# Mutating a nanobody at its interface with plastocyanin

The target was plastocyanin from Gammaproteobacteria, possibly a single domain of the protein, and the binder was a nanobody. All structures and effects on binding described here were computed, and none was measured in a laboratory.

Target sequence: MIRMSPTLLCGMLLVLATGVRAGGEPVEITIRDYAFQPAAITVPAGTTVRWVNREKRQYHSVWFEALGEPEPDYIFPEESYERSFDSPGEFPYRCGPHPEMRGMVTVSE

Starting nanobody: QVQLVESGGGLVQAGGTLKLSCAASGSTFGIDDAAWYRQAPGKQRELVASIDSDDTTNYADSVKGRFTISKDNAENTLYLRMNSLKPEDTAVYYCKAGIDYGGEPSSYWGQGTQVTVSS

Predicted complex (target, then binder):
Amino acid sequence: MIRMSPTLLCGMLLVLATGVRAGGEPVEITIRDYAFQPAAITVPAGTTVRWVNREKRQYHSVWFEALGEPEPDYIFPEESYERSFDSPGEFPYRCGPHPEMRGMVTVSE
Amino acid sequence: QVQLVESGGGLVQAGGTLKLSCAASGSTFGIDDAAWYRQAPGKQRELVASIDSDDTTNYADSVKGRFTISKDNAENTLYLRMNSLKPEDTAVYYCKAGIDYGGEPSSYWGQGTQVTVSS
């Protein structure tokens, strides 16, 4: 009586999810001429967005008012504001002092 | 390097008045856009008042009708007149301003001045 048990070591391919990349380059939005440029963007979850004020002499802000958030500090010329978006959704924002300046960040999975 | 110096803070009773000043050091070509912020202990910094290079002003709702921002480019000084002060106005007040020192304007923060409003 010969017991053959070949234990097939099913090689668990350990897929090391080395896909946790320390944040990619920020997606840049320019603030100029009383506008967010581009005014609407779509980015994957985990994206950092950077607003850069390219006005010569005018502050602005990036205010997610519709989300119930307080207005952040003003962004003076040559300053920037960054926000990371980790969850899918729609994130409308405006400039505080300039209500007609509006933008949208759409976050995809 | 300190480019903006606040003064005029202090202790005042509720209902009182203070005038804060924020003076740019050295020779400048003027103050462009500017703002006053405040921060109470354990709270986030908040905008109080702002004035842009076209003299358009904006105020936090909590201070509208009580506070007035102005600037004097001959004196290179930003002002905040605070009337009808309340205990809730107690904070460190910071100025921020765009100032041209002979090139392109750059923005600067003051170091802050304490305002304490007693009941």

Residues are numbered sequentially along each chain, without an antibody numbering scheme.

The starting design lay against a surface made mostly of loops. In CDR1, D32 formed a salt bridge with target R57, and D33 rested against target Q58, Y59 and F76. CDR2 hydrogen-bonded to target Y59, Y74 and the R57 backbone, while K96 and S107 in CDR3 met target F76 and E79. Framework residues Y37, R45 and L47 covered target D73 and Y74. Each mutant was built from, and compared with, the best design so far, called the parent sequence.

1. G98→V added a branched side chain to a CDR3 glycine that only grazed target F76. Predicted binding was much weaker. The valine lay against target F76 and P77, but binder D33 lost F76 and binder Y37 lost its hold on D73 and Y74. The added bulk probably displaced existing contacts.

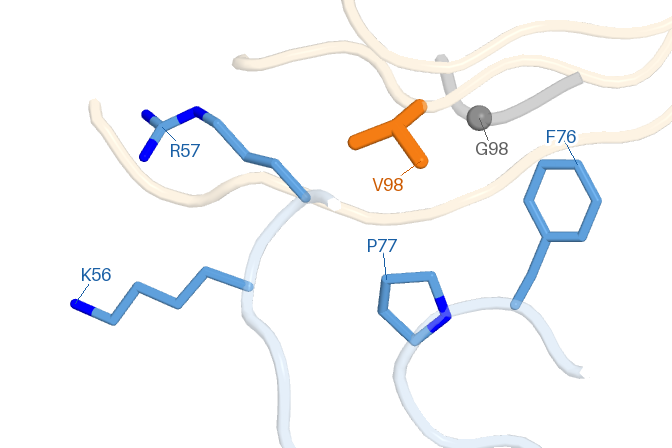
G98→V near target K56, R57, F76 and P77, with the old residue gray, the new one orange and the target's residues blue. Only one of the repeated predictions is pictured each time, with dashes for its possible hydrogen bonds; the text follows the consensus of the predictions, so the two can differ.

2. D100→R reversed the charge of a CDR3 residue that made only glancing contact with target R57. Predicted binding was stronger, and this mutant became the parent sequence. R100 lay against R57 despite their like charges. The flat ends of arginines can stack, which may have offset the repulsion.

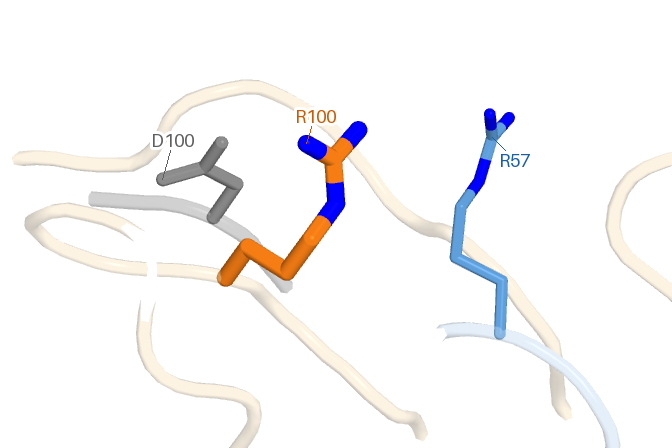
D100→R beside target R57.

3. S50→Y and A97→W introduced two aromatic rings. In CDR2, S50 had sat against target Y59 and Y74, hydrogen-bonding to Y59, while A97 in CDR3 had brushed target F76. The pair greatly weakened predicted binding, and the nanobody could not be placed reliably. Either ring may have been too large for its site.

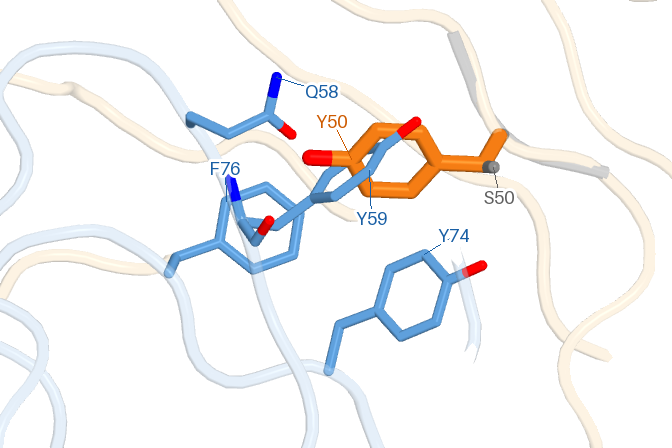
S50→Y laid onto the parent's pose, with target Q58, Y59, Y74 and F76.

4. S107→K replaced a CDR3 serine that touched target F76 and hydrogen-bonded to E79. Binding was predicted to be far weaker, with no dependable binding geometry. Although lysine complements glutamate in charge, it was perhaps too long for the space serine occupied.

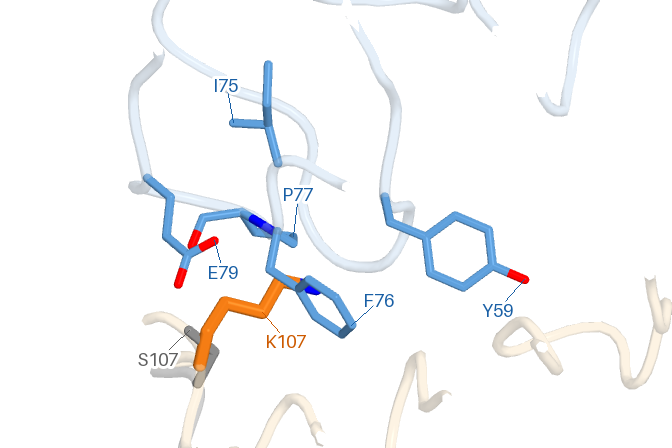
S107→K laid onto the parent's pose, near target F76, P77 and E79.

5. D33→K reversed a charge in CDR1, where the aspartate had touched target Q58, Y59 and F76 and hydrogen-bonded to the Y59 backbone. Predicted binding weakened sharply. The nanobody adopted a different pose, with K33 touching target F76, bonding to the Y74 backbone and forming a salt bridge with E79. That attraction may have favored a poorer overall fit.

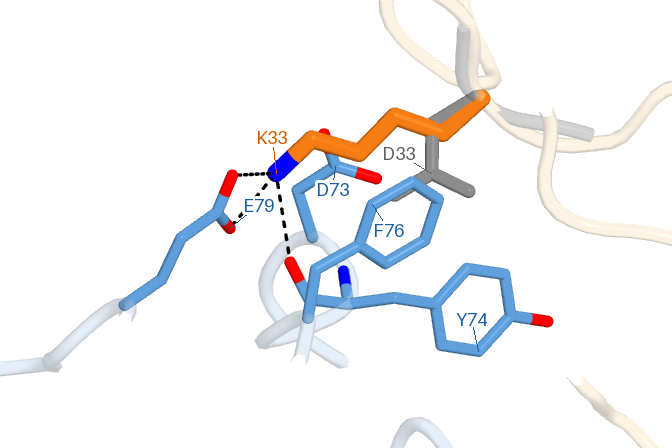
D33→K with the old binder laid onto the new pose, showing target D73, Y74, F76 and E79.

6. D33→W put a large ring in place of the same aspartate, amid target Q58, Y59 and F76. The result was much weaker predicted binding. W33 contacted target R57, Y59, F76 and P77, but binder R100, P105 and S107 lost their packing against R57, P77 and F76, respectively. The rigid ring seemingly made its contacts at the expense of CDR3.

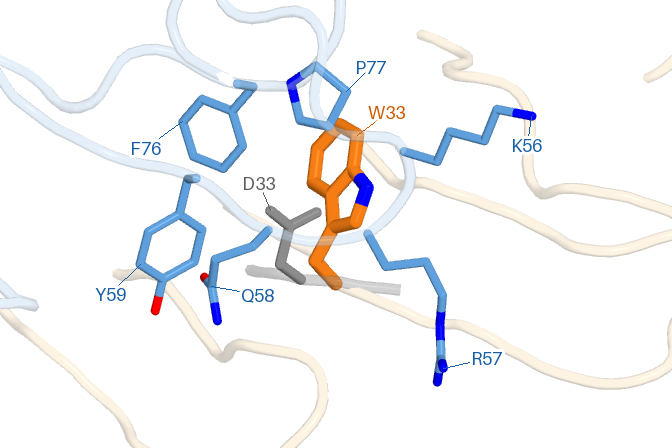
D33→W among target K56, R57, Q58, Y59, F76 and P77.

7. A34→S changed a CDR1 residue at the fringe of target Y59 and F76, and S50→M replaced the serine nestled against target Y59 and Y74. Predicted binding was far weaker, and no trustworthy pose emerged. Losing the hydroxyl that bonded to Y59 was a plausible cause, though the two effects could not be separated.

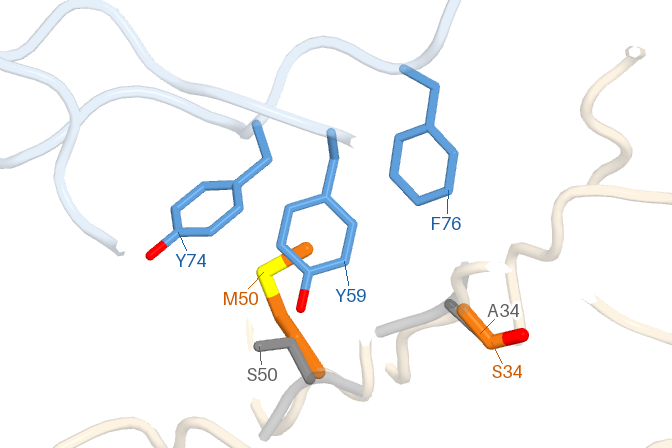
S50→M and A34→S with target Y59, Y74 and F76.

8. S50→R placed a long, charged side chain where serine had met target Y59 and Y74. This made predicted binding much weaker. R50 touched both tyrosines and target P97, hydrogen-bonding to Y74 instead of Y59. Nearby CDR2 residues gained hydrogen bonds, but binder S53 lost the R57 backbone and Y37 lost D73. Accommodating arginine apparently cost more than the new contacts returned.

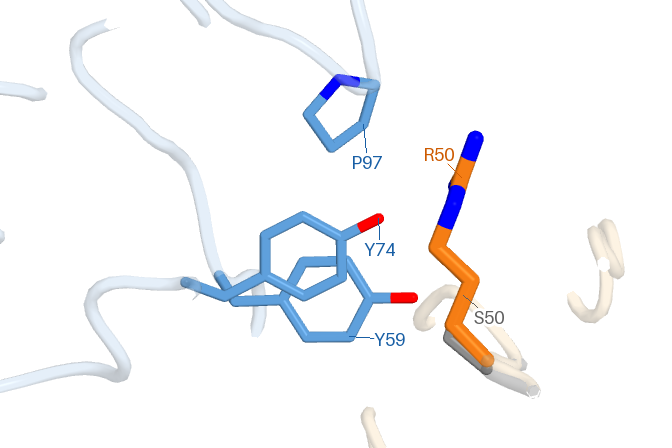
S50→R with the old binder laid onto the new pose, showing target Y59, Y74 and P97.

9. A35→Y enlarged a CDR1 alanine that scarcely reached target F76. Predicted binding fell steeply, and the arrangement of the complex became uncertain. The alanine's light contact probably did not mean there was room for a ring.

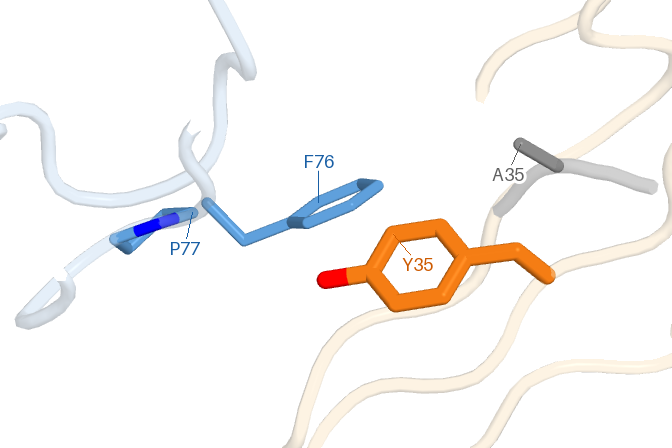
A35→Y near target F76 and P77.

10. S50→R was combined with N58→D in CDR2. The serine had contacted target Y59 and Y74, while the asparagine only skimmed Y74 in this parent sequence. The mutant was predicted to bind far more weakly. R50 touched target Y59, Y74 and P97, and D58 found no lasting partner. Since S50→R had been harmful alone, it could have accounted for the loss.

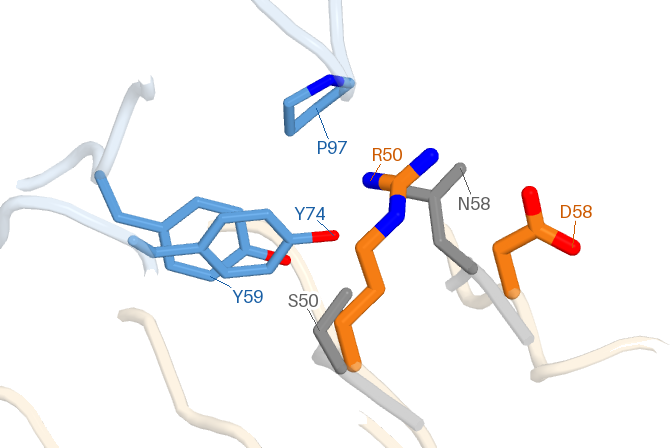
S50→R and N58→D with target Y59, Y74 and P97.

11. A34→Y in CDR1 and T56→K in CDR2 altered two residues that lightly touched target Y59, with A34 also close to F76. Much weaker predicted binding followed. With no reliable pose, the contacts offered no explanation, and neither mutation could be singled out.

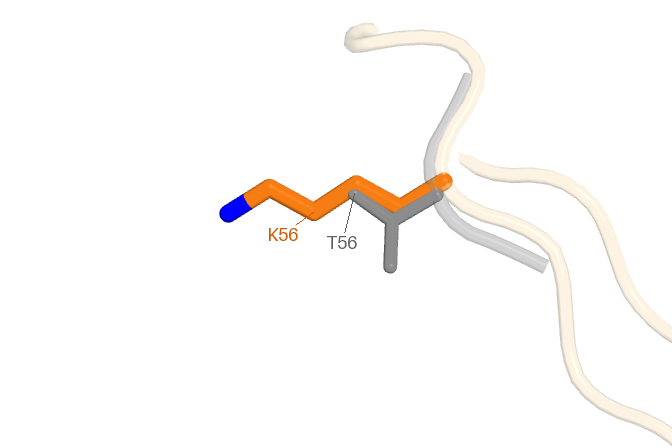
T56→K laid onto the parent's pose, with no target residue close enough to be drawn.

12. D33→W was paired with P105→E. The aspartate had lain against target Q58, Y59 and F76, and the CDR3 proline against target P77. Predicted binding was greatly weakened, and the nanobody's placement was unclear. The tryptophan had already been costly alone, and removing proline may also have loosened CDR3.

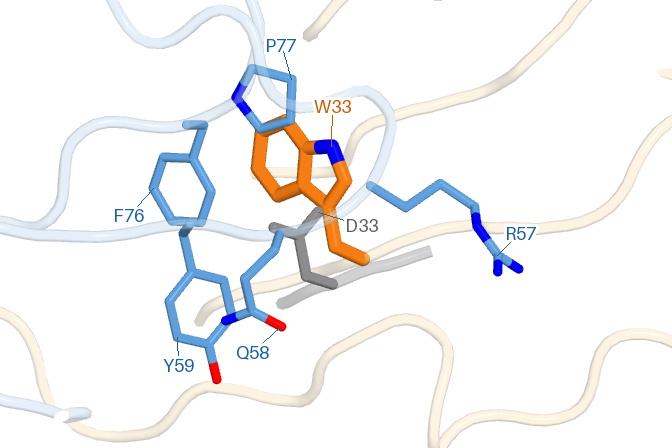
D33→W with target R57, Q58, Y59, F76 and P77.

13. A97→I and S107→P changed two CDR3 residues by target F76, which the alanine brushed and the serine rested on while bonding to E79. Predicted binding came out far weaker. I97 still hardly reached F76, and P107 touched F76 and E79 without the hydrogen bond. Binder I51 and D52 also lost bonds to target Y59 and Q58, suggesting a disturbance that spread to CDR2.

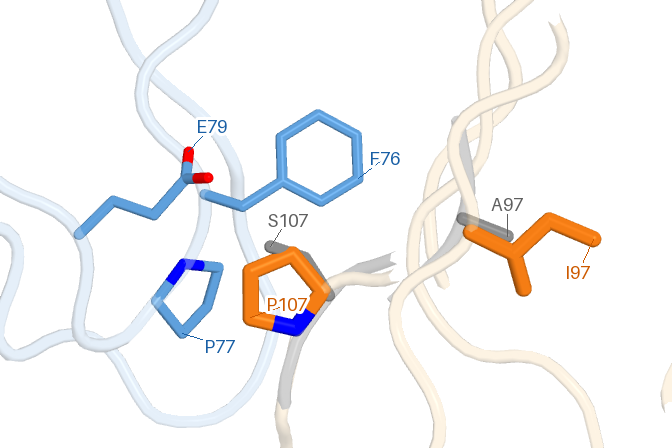
S107→P and A97→I near target F76, P77 and E79.

14. D52→S shortened a CDR2 residue that lay against target Q58 and Y59, bonding to Q58 through its side chain and to Y59 through its backbone. The change left predicted binding much weaker. Only the backbone bond survived, which suggested that the aspartate's side-chain contacts mattered.

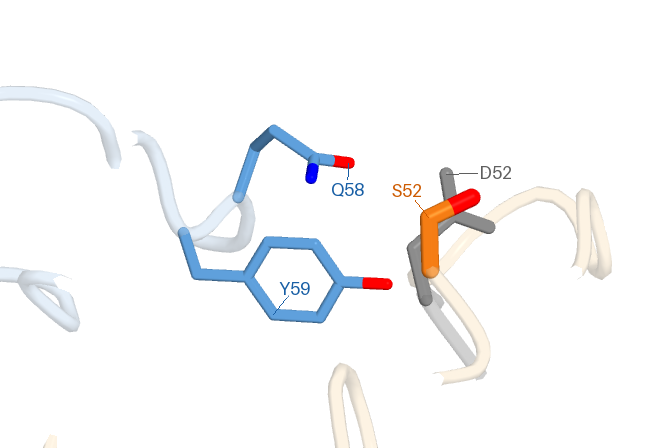
D52→S beside target Q58 and Y59.

15. A34→M lengthened the alanine bordering target Y59 and F76, while S107→D replaced the serine that touched F76 and bonded to E79. Binding was far weaker in the prediction, which gave no convincing pose. Repulsion between D107 and target E79 was one possible reason, and crowding by methionine another.

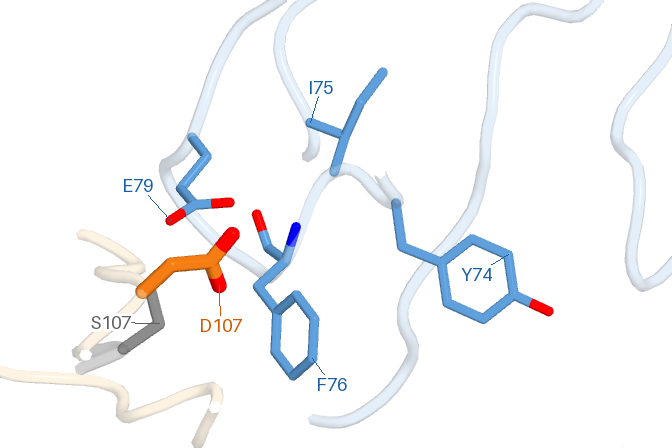
S107→D laid onto the parent's pose, with target Y74, I75, F76 and E79.

16. S50→D and D52→E changed the CDR2 side chains that hydrogen-bonded to target Y59 and Q58, respectively. Predicted binding weakened by a wide margin, leaving the geometry unresolved. An added charge and a longer side chain may have upset these closely spaced bonds.

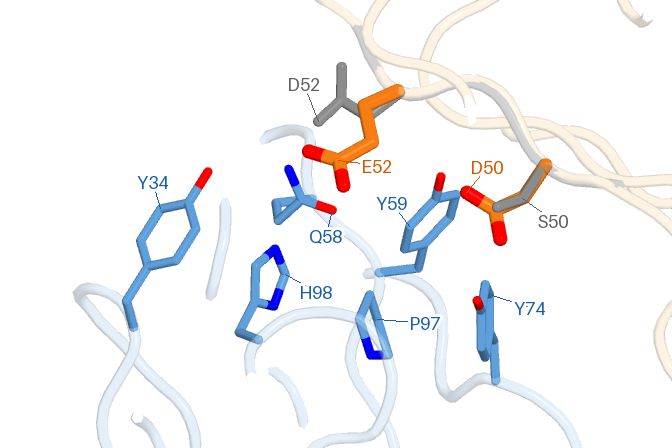
D52→E and S50→D laid onto the parent's pose, near target Q58, Y59, Y74 and H98.

17. R100→E and P105→A replaced the CDR3 residues resting on target R57 and P77. The mutant showed much weaker predicted binding. E100 formed a salt bridge with R57, but A105 only grazed target K56, P77 and E78, and binder D52 lost its bond to Q58. Pairing opposite charges apparently did not make up for the lost contacts.

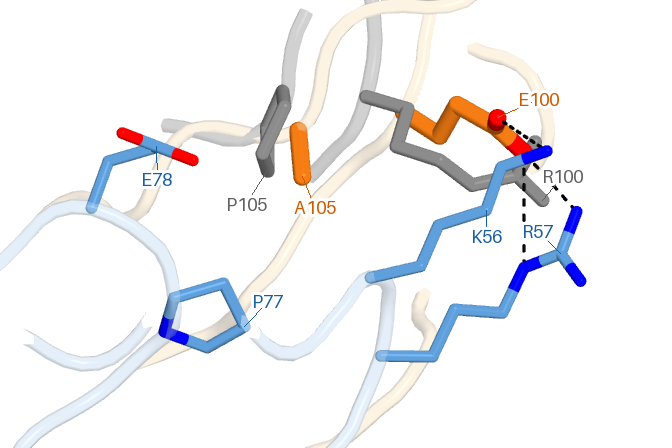
P105→A and R100→E with target K56, R57, P77 and E78.

18. D33→M and S53→G altered CDR1 and CDR2. The aspartate had touched target Q58, Y59 and F76, and the serine had bonded to the R57 backbone. Predicted binding grew stronger, and both mutations entered the parent sequence. M33 spanned target R57, Q58, Y59, F76 and P77, while G53 bonded to R57 through its backbone. Binder D54 gained a salt bridge with R57, Q44 reached target P70, and K96 bonded to the Y74 backbone. In exchange, binder D32 and R100 stopped packing against R57, and I51 lost its bond to Y59. Flexible methionine may have fitted where tryptophan could not, and glycine may have let CDR2 settle, but neither was tested alone.

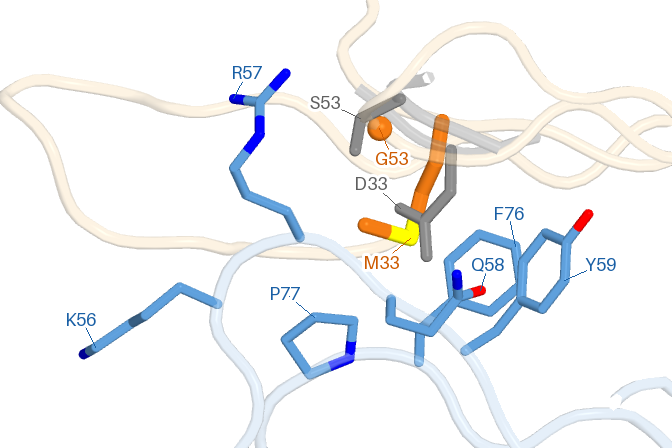
D33→M and S53→G among target K56, R57, Q58, Y59, F76 and P77.

19. N58→S shortened an asparagine that now hydrogen-bonded to target Y74, and S107→R replaced the serine at target F76 and E79. Predicted binding was much weaker. R107 touched both residues and formed a salt bridge with E79, but S58 had no stable contact and binder S50 no longer lay against Y74. The looser hold on Y74 may have outweighed the new charge pair.

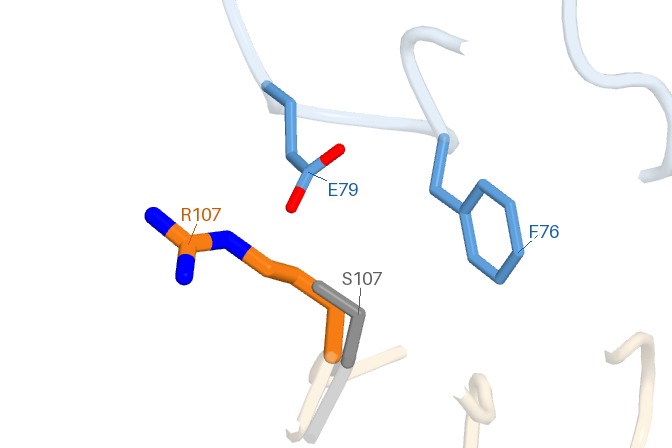
S107→R beside target F76 and E79.

The best design was mutant 18, which carried D33→M, S53→G and D100→R. It had a confidently modelled interface and stronger predicted binding than the starting nanobody.

Final sequence: QVQLVESGGGLVQAGGTLKLSCAASGSTFGIDMAAWYRQAPGKQRELVASIDGDDTTNYADSVKGRFTISKDNAENTLYLRMNSLKPEDTAVYYCKAGIRYGGEPSSYWGQGTQVTVSS

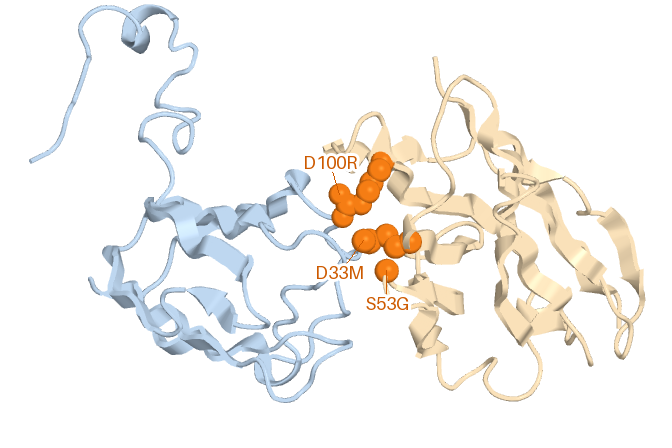
The final complex, with the target pale blue, the binder pale orange and the side chains that differ from the start as orange spheres.

The predictions favored a binder that covered target Y59, Y74 and F76 and paired with the charges around them. In CDR2, this meant a small hydroxyl side chain at position 50 against the two tyrosines, aspartate at 52 for target Q58, and asparagine at 58 for Y74. Binder D54, R45 and K96 supplied salt bridges to target R57, D73 and E79, respectively. Framework Y37, L47 and W109 lay over D73 and Y74, while CDR3 offered proline at 105 to target P77 and serine at 107 to F76 and E79. The favored changes were arginine over aspartate at 100 and a flexible, nonpolar methionine at 33 together with glycine at 53.

The predictions disfavored lysine or tryptophan at binder position 33, tyrosine at 35, serine at 52 and valine at 98. Every mutant that replaced S50 or S107 also fared badly, as did those enlarging A34 or A97, although these alanines were only changed alongside other residues. A new salt bridge or a bigger side chain was not enough to strengthen predicted binding, and often came at the cost of contacts elsewhere.